# A minibinder against the iron-sulfur subunit of a bacterial oxidoreductase

The starting design was an 86-residue helical minibinder that laid its third and fourth helices against the target, the iron-sulfur subunit of a bacterial oxidoreductase.

Target sequence: MGYHRITLTVNGVMELVDVPSNMTLLQMLREKLGLTGTKNGCASGECGACTVMLNGEPVNSCMVLAVECDGADVVTVEGLAKNGQLDPLQEAIIETGGVQCGFCTPGILISSRALLNRNPKPTEFEIREAISGNLCRCTGYNRIVEAVKKVAGTE

Starting binder: PSLLDRMRRLLDYLRAGDLRGAFGVIDDTAEVMKREGGRESPLYEEHWEIAVESVKHLNQAYRRGLLSEAQNRKRRRFIRVARDML

Predicted complex (target, then binder):
Amino acid sequence: MGYHRITLTVNGVMELVDVPSNMTLLQMLREKLGLTGTKNGCASGECGACTVMLNGEPVNSCMVLAVECDGADVVTVEGLAKNGQLDPLQEAIIETGGVQCGFCTPGILISSRALLNRNPKPTEFEIREAISGNLCRCTGYNRIVEAVKKVAGTE
Amino acid sequence: PSLLDRMRRLLDYLRAGDLRGAFGVIDDTAEVMKREGGRESPLYEEHWEIAVESVKHLNQAYRRGLLSEAQNRKRRRFIRVARDML
């Protein structure tokens, strides 16, 4: 069989998935699990639109094979909302006007949340560095940086 | 050397943490994978196992900040070739 059975946690839910040998984590999330909040940009690891959290770390899901995620913990943008309430970071990005087309936003949210999880009081340099792998043509990064500072309380 | 031999050599370097050795052979390995690899190879299962583990090591090295910009470009190329081969 050209399929491989893996078990992983996605947004807190245990999933058992049969995936082809060459399926990326991005493809598995979108096509097998219907989690389309993670966007396909360049598929070459350069733009960051596909960023998800893998075992607590932001990764380009288009560069990760699904089979290497057996036993892993994955968080997508859908998993940031709890009980119908947006993650405070998502609310802050909306309030600062950091969202325009929305294509880059899911990846930026994941990268920013991963940063805040490991460093609750980041400097502006640390924020800009954390999102530097997320290309965004629609917004300036200034509003995104402001949103992260607001959530962290470091303005 | 065969494709299998080349892929095993790459993986041996990666397992040893010898990134200079790994990146010294990675482009040639990827090129042979494009020509000779694939689902119709009689050695597909062996190629699959080595490719998946190699991708895992490369992604770990990238996440740990151990790769130069040039090495990261080679990592991305290898992964694209592996996706097409597998």

Helix 3 ran past the target's Ser21, Leu65, Val67 and Glu68. Helix 4 covered the target's Met63 and reached its loop from Ala43 to Glu46, while the binder's tail lay beside target Ser21 and Asn22.

Every structure and outcome here was computed, and none was measured in a laboratory. Each variant was built on, and compared with, the leading design at the time, called the parent.

## The hydrogen bonds and packing of helices 3 and 4

The first variant combined I79A and L86I. Binder Ile79 had rested on target Met63, and Leu86 on target Ser21 and Asn22. The pair yielded a looser predicted binder, which could not be placed reliably on the target. Alanine may have left Met63 uncovered, though either change could have been responsible.

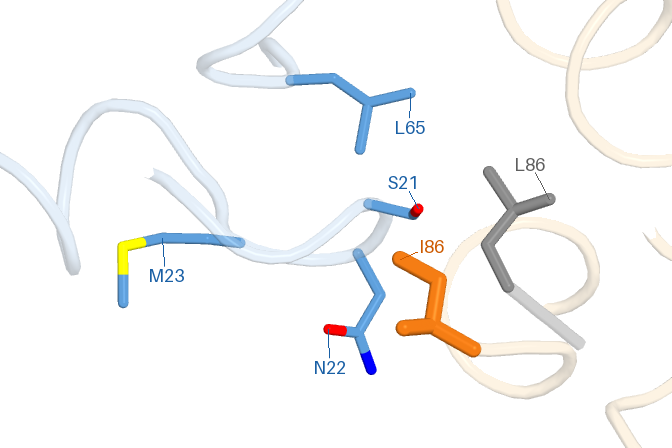
L86I laid onto the parent's pose near target Ser21, Asn22 and Leu65, with the old side chain gray, the new one orange and target residues blue. Throughout, dashed lines are the polar contacts of just the one model drawn; the discussion ignores those that don't recur across predictions.

V55I and R83Y came next. Binder Val55 had touched target Leu65, while Arg83 lay against target Thr24 and hydrogen-bonded to the backbone of target Ala43 and Cys62. This variant was predicted to engage the target less strongly than the parent. Its position was uncertain, but both changes added bulk near the backbone, which may have been hard to accommodate.

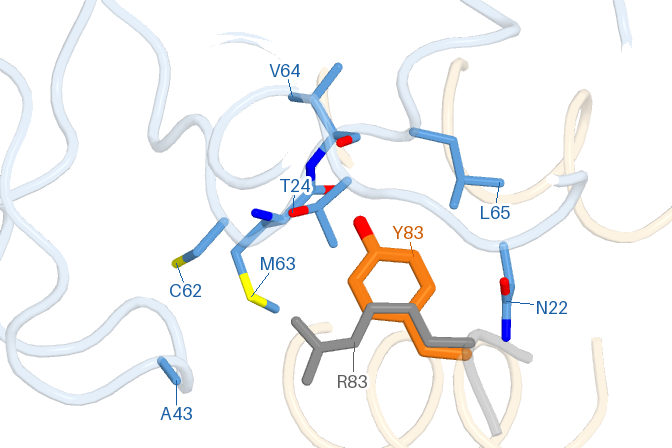
R83Y beside target Thr24, Ala43 and Cys62.

Y44L and N59T replaced two hydrogen-bonding binder residues: Tyr44 had bonded to target Ser21, and Asn59 to target Glu68 and the backbone of target Met63. Together they hurt predicted binding, and no dependable pose emerged. Leucine cannot form a side-chain hydrogen bond, and threonine was probably too short to bridge asparagine's partners.

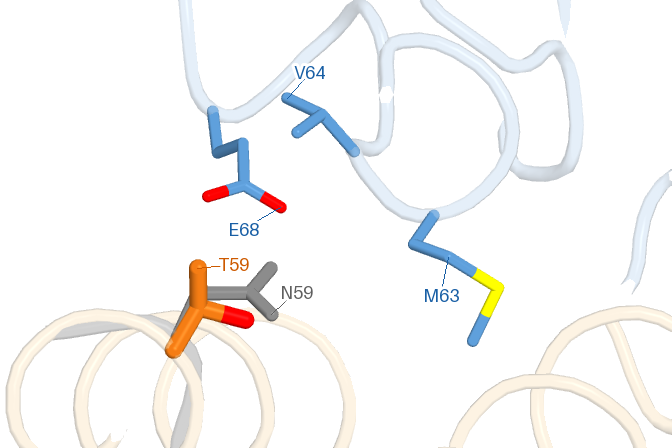
N59T laid onto the parent's pose near target Met63 and Glu68.

I79M and R83F altered the binder's cover over target Met63 and its bonds to the target backbone at Ala43 and Cys62. The pair shifted predicted binding unfavorably and left the docking unresolved. A flexible methionine or a rigid ring may have fitted poorly.

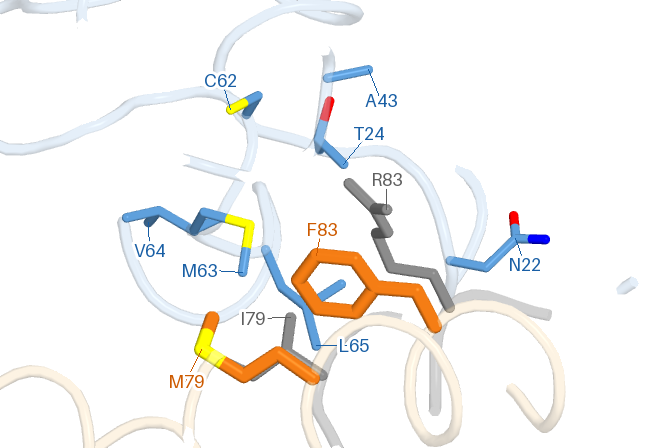
R83F and I79M near target Thr24, Cys62 and Met63.

R76A was paired with L86G. Binder Arg76 had formed a salt bridge with target Glu46, bonded to the backbone of target Ser44 and leaned on target Gly45 and Met63; Leu86 had touched target Ser21 and Asn22. The result was a looser predicted binder with no trustworthy placement. Losing the charge pair was a plausible cause, though not separable from the tail change.

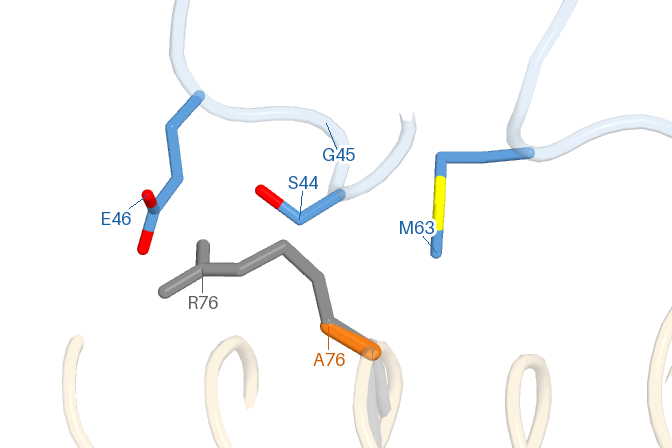
R76A laid onto the parent's pose near target Ser44, Gly45, Glu46 and Met63.

N59M and I79S both replaced binder residues that contacted target Met63, with Asn59 also bonding to target Glu68. The variant was expected to bind less strongly than the parent, and its pose was unreliable. Putting a nonpolar group at a hydrogen-bonding site and a polar one at a greasy site probably suited neither.

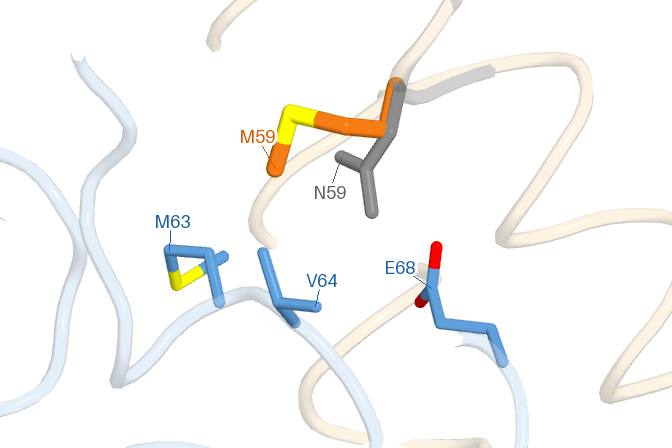
N59M laid onto the parent's pose near target Met63 and Glu68.

R39Y and N59D changed binder Arg39, which had only grazed target Asn22, and the Asn59 link to target Met63 and Glu68. They hurt predicted binding, again without a credible complex. Aspartate resembles asparagine in shape, but it lacks the amide hydrogen-bond donor and would be expected to repel Glu68.

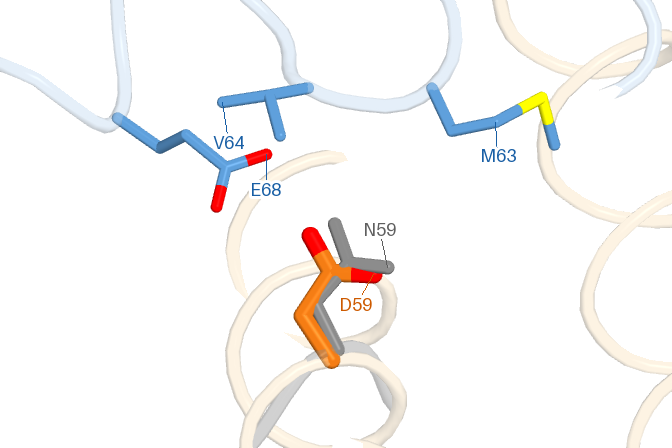
N59D laid onto the parent's pose near target Met63 and Glu68.

## The face of helix 4

R76K, made alone, changed the binder's salt-bridge partner for target Glu46. It left predicted binding about where it was, and the parent was retained. Lysine kept the bridge and the contact with target Met63, while its backbone hydrogen bond went to target Gly45 instead of Ser44. A long, positive side chain seemed sufficient.

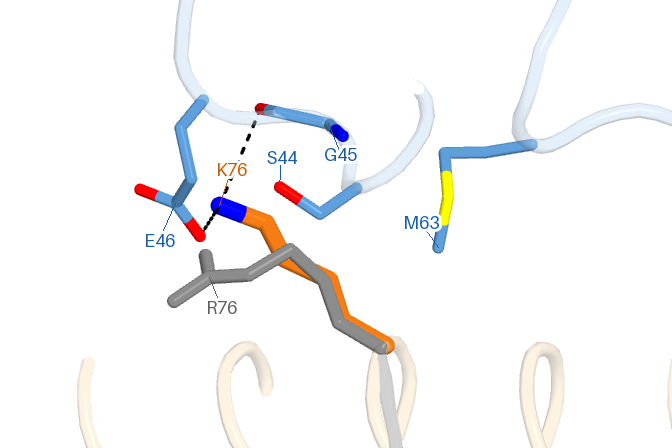
R76K beside target Ser44, Gly45, Glu46 and Met63.

R83W, also alone, replaced the binder arginine that had reached past target Thr24 to the backbone of Ala43 and Cys62. It yielded a looser predicted binder that could not be docked with certainty. Tyrosine, phenylalanine and tryptophan had now all appeared here in poorer variants, suggesting that aromatic rings fitted badly, although only tryptophan was tested by itself.

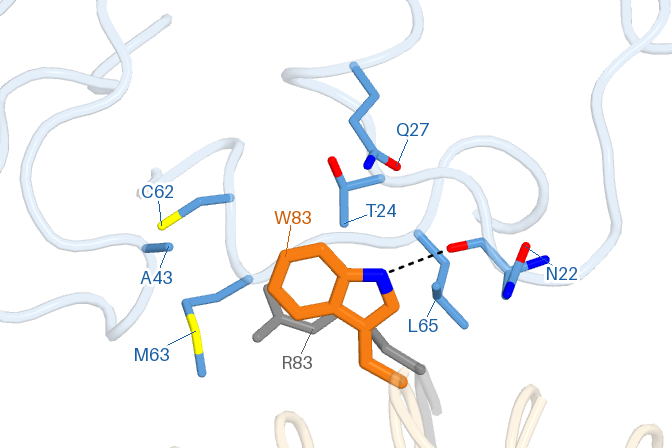
R83W among target Asn22, Thr24, Ala43 and Cys62.

Y44R and R83I replaced the binder residues that bonded to target Ser21 and to the target backbone at Ala43 and Cys62. This variant was predicted to engage the target far more strongly and became the parent. Arg44 made no persistent contact, while Ile83 nestled against target Thr24 and Leu65. Binder Val52 also gained target Leu65, and Trp48 lost target Val67. A compact hydrophobic residue may have suited position 83 better than arginine or a ring, but Y44R could have contributed too.

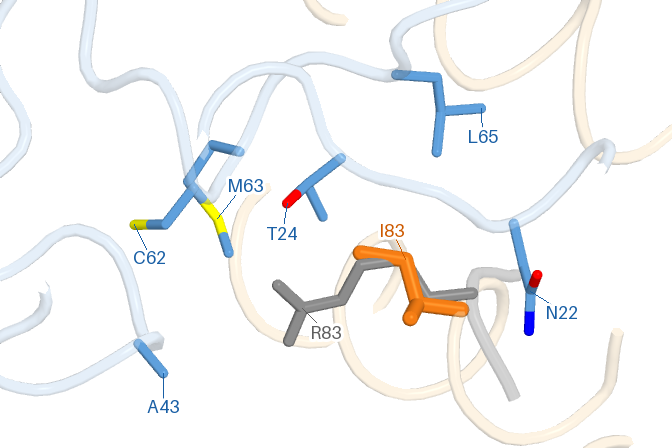
R83I beside target Thr24 and Leu65.

I83Q and L86S made two binder residues polar: Ile83, on target Thr24 and Leu65, and Leu86, on target Ser21 and Asn22. They hurt predicted binding severely, leaving no convincing pose. This was consistent with a need for compact nonpolar packing at 83, though serine's share was unknown.

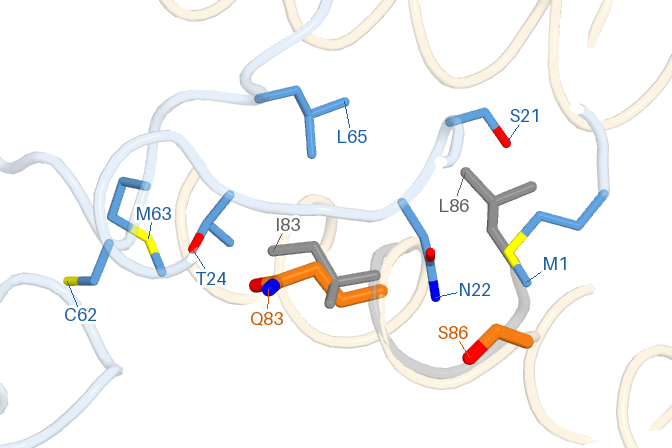
I83Q and L86S near target Ser21, Asn22, Thr24 and Leu65.

## Helix 3 at target Glu68

K56L replaced a binder lysine that had lain against target Glu68. It shifted predicted binding unfavorably. Leucine still touched Glu68, and binder Leu86 lost its contact with target Ser21. Even without a salt bridge, the lysine's charge had probably been useful beside the acid.

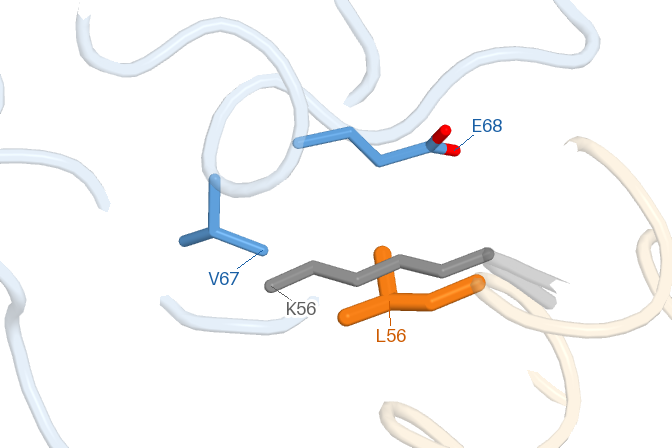
K56L beside target Val67 and Glu68.

N59Y came with R63K. Binder Asn59 had bonded to target Met63 and Glu68, whereas Arg63 only brushed target Leu54, Val59, Val64 and Glu68. The pair yielded a far looser predicted binder of uncertain placement. Tyrosine was probably too large for the asparagine's site. Every replacement of Asn59 had fared poorly, though always alongside another change.

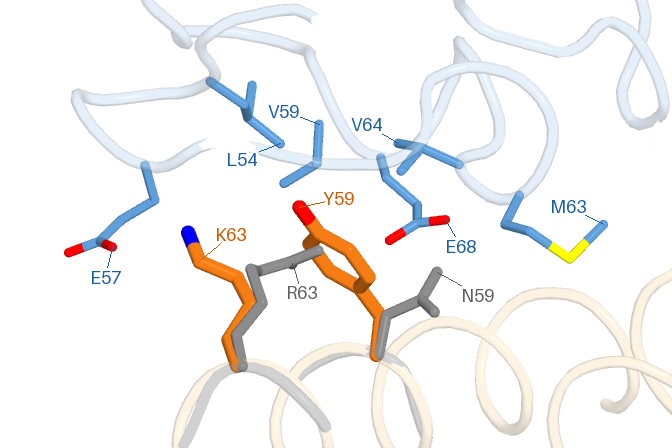
N59Y and R63K laid onto the parent's pose near target Val59, Met63 and Glu68.

## The binder's tail and the flanking contacts

L86E changed the binder's last residue, which had rested on target Ser21 and Asn22. The variant was predicted to engage the target more strongly and became the parent. Glu86 held no steady contact. Instead, binder Glu45 bonded to the backbone of target Gly2 and Trp48 gained target Asn22, while Val52 and Ile83 lost target Leu65. The contacts did not clearly explain the gain; a water-facing tail may have let the helices resettle.

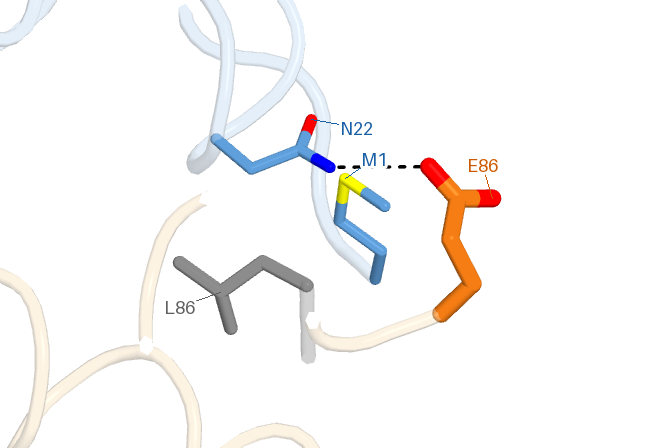
L86E near target Met1 and Asn22, with the old binder laid onto the new pose.

R76K returned, this time with A82F. Binder Arg76 had bridged to target Glu46, and Ala82 had scarcely reached target Asn22. The pair helped predicted binding, and both changes were carried forward. Phe82 spread across target Ser21, Asn22 and Leu65, with its backbone bonded to Asn22. Lys76 kept the salt bridge and bonded to the backbone of target Gly45, while binder Glu45 lost its bond to target Gly2. Since R76K had been neutral on an earlier parent, the ring filling empty space was the likelier cause, though A82F was never tested alone.

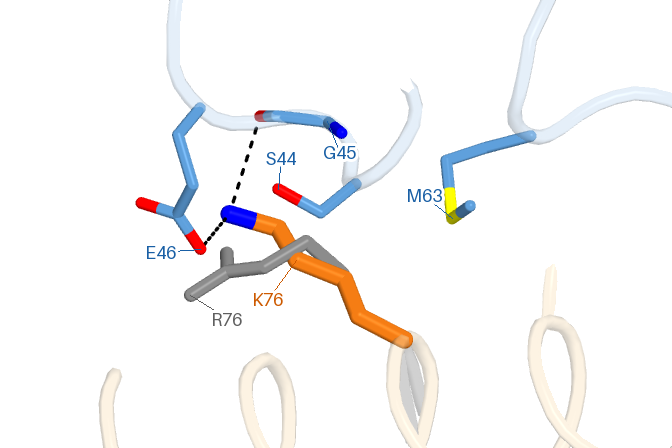
R76K near target Gly45, Glu46 and Met63.

V55Y and F82L changed two binder residues touching target Leu65, with Phe82 also covering target Ser21 and Asn22. They shifted predicted binding very unfavorably. Tyr55 touched target Val64, Leu65 and Glu68 and hydrogen-bonded to the last two, but Leu82 kept only the backbone bond to Asn22. Binder Val52 lost target Ser21 and Val67, and Lys56 lost target Glu68. Tyrosine may have wedged helix 3 away while leucine underfilled the ring's place, so new contacts were no guarantee of improvement.

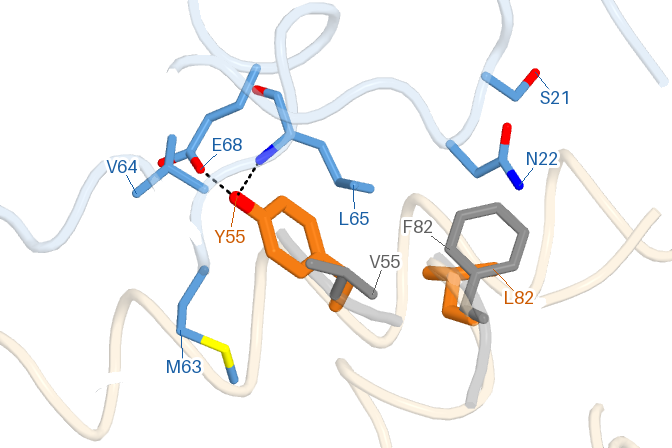
V55Y and F82L near target Ser21, Asn22, Leu65 and Glu68.

R63Q and F82Y altered binder Arg63, by now salt-bridged to target Glu68, and the ring over target Ser21, Asn22 and Leu65. They yielded a looser predicted binder. Tyr82 preserved the packing and hydrogen-bonded to Ser21, though the backbone bond to Asn22 disappeared, and Gln63 merely skimmed target Val59. The lost salt bridge may have outweighed anything the hydroxyl offered.

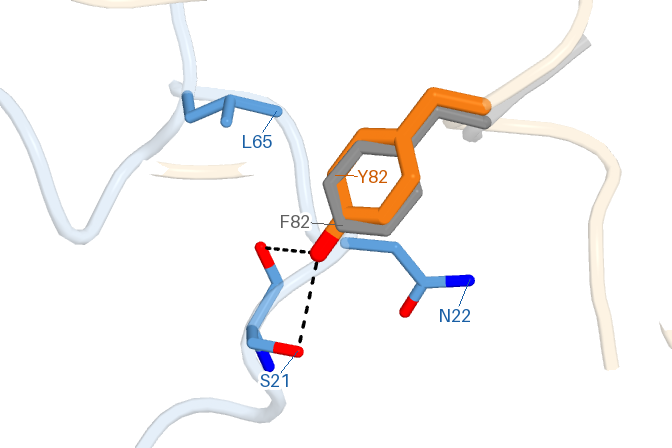
F82Y beside target Ser21, Asn22 and Leu65.

V55L and K76Q replaced binder Val55, on target Leu65, and Lys76, paired with target Glu46. The variant was expected to bind far less strongly than the parent. Leu55 still touched Leu65. Gln76 met target Met63 and the backbone of Ser44 but formed no salt bridge, and binder Phe82 lost its backbone bond to target Asn22. The missing charge was a likely cause, although extra bulk at 55 could also have mattered.

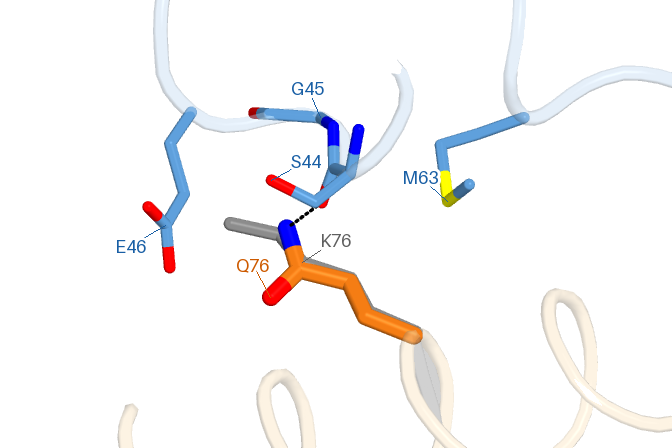
K76Q near target Ser44, Glu46 and Met63.

## The whole interface

The best design carried Y44R, R76K, A82F, R83I and L86E. Its predicted binding was far better than the start's, and its interface was modelled with confidence.

Final binder: PSLLDRMRRLLDYLRAGDLRGAFGVIDDTAEVMKREGGRESPLREEHWEIAVESVKHLNQAYRRGLLSEAQNRKRKRFIRVFIDME

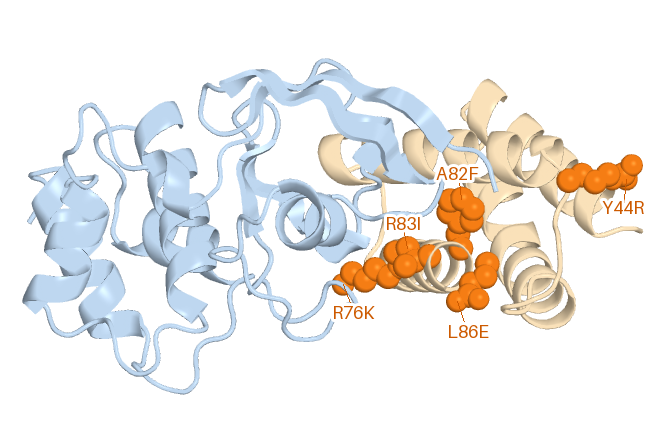
The final complex, with the target pale blue, the binder pale orange and the side chains that differ from the start as orange spheres.

The predictions favored a nonpolar core on the binder: Ile79 on target Met63, a compact Ile83 on target Thr24, Phe82 across target Ser21, Asn22 and Leu65, and a small Val55 on Leu65. Binder Trp48 and Val52, never varied, extended this surface over target Ser21.

Around that core, they favored positive partners for the target's acids: lysine or arginine at binder position 76 for target Glu46, and binder Lys56 and Arg63 beside target Glu68. Binder Asn59 linked Glu68 to the backbone of target Met63, and position 86 did better as a free glutamate than as a contacting leucine.

The predictions argued against aromatic rings at binder position 83, larger residues at 55, small ones at 79, replacing Asn59, and removing the positive charges at 56, 63 or 76. Of these warnings, only R83W and K56L were tested alone, so the rest remain inferences from paired changes.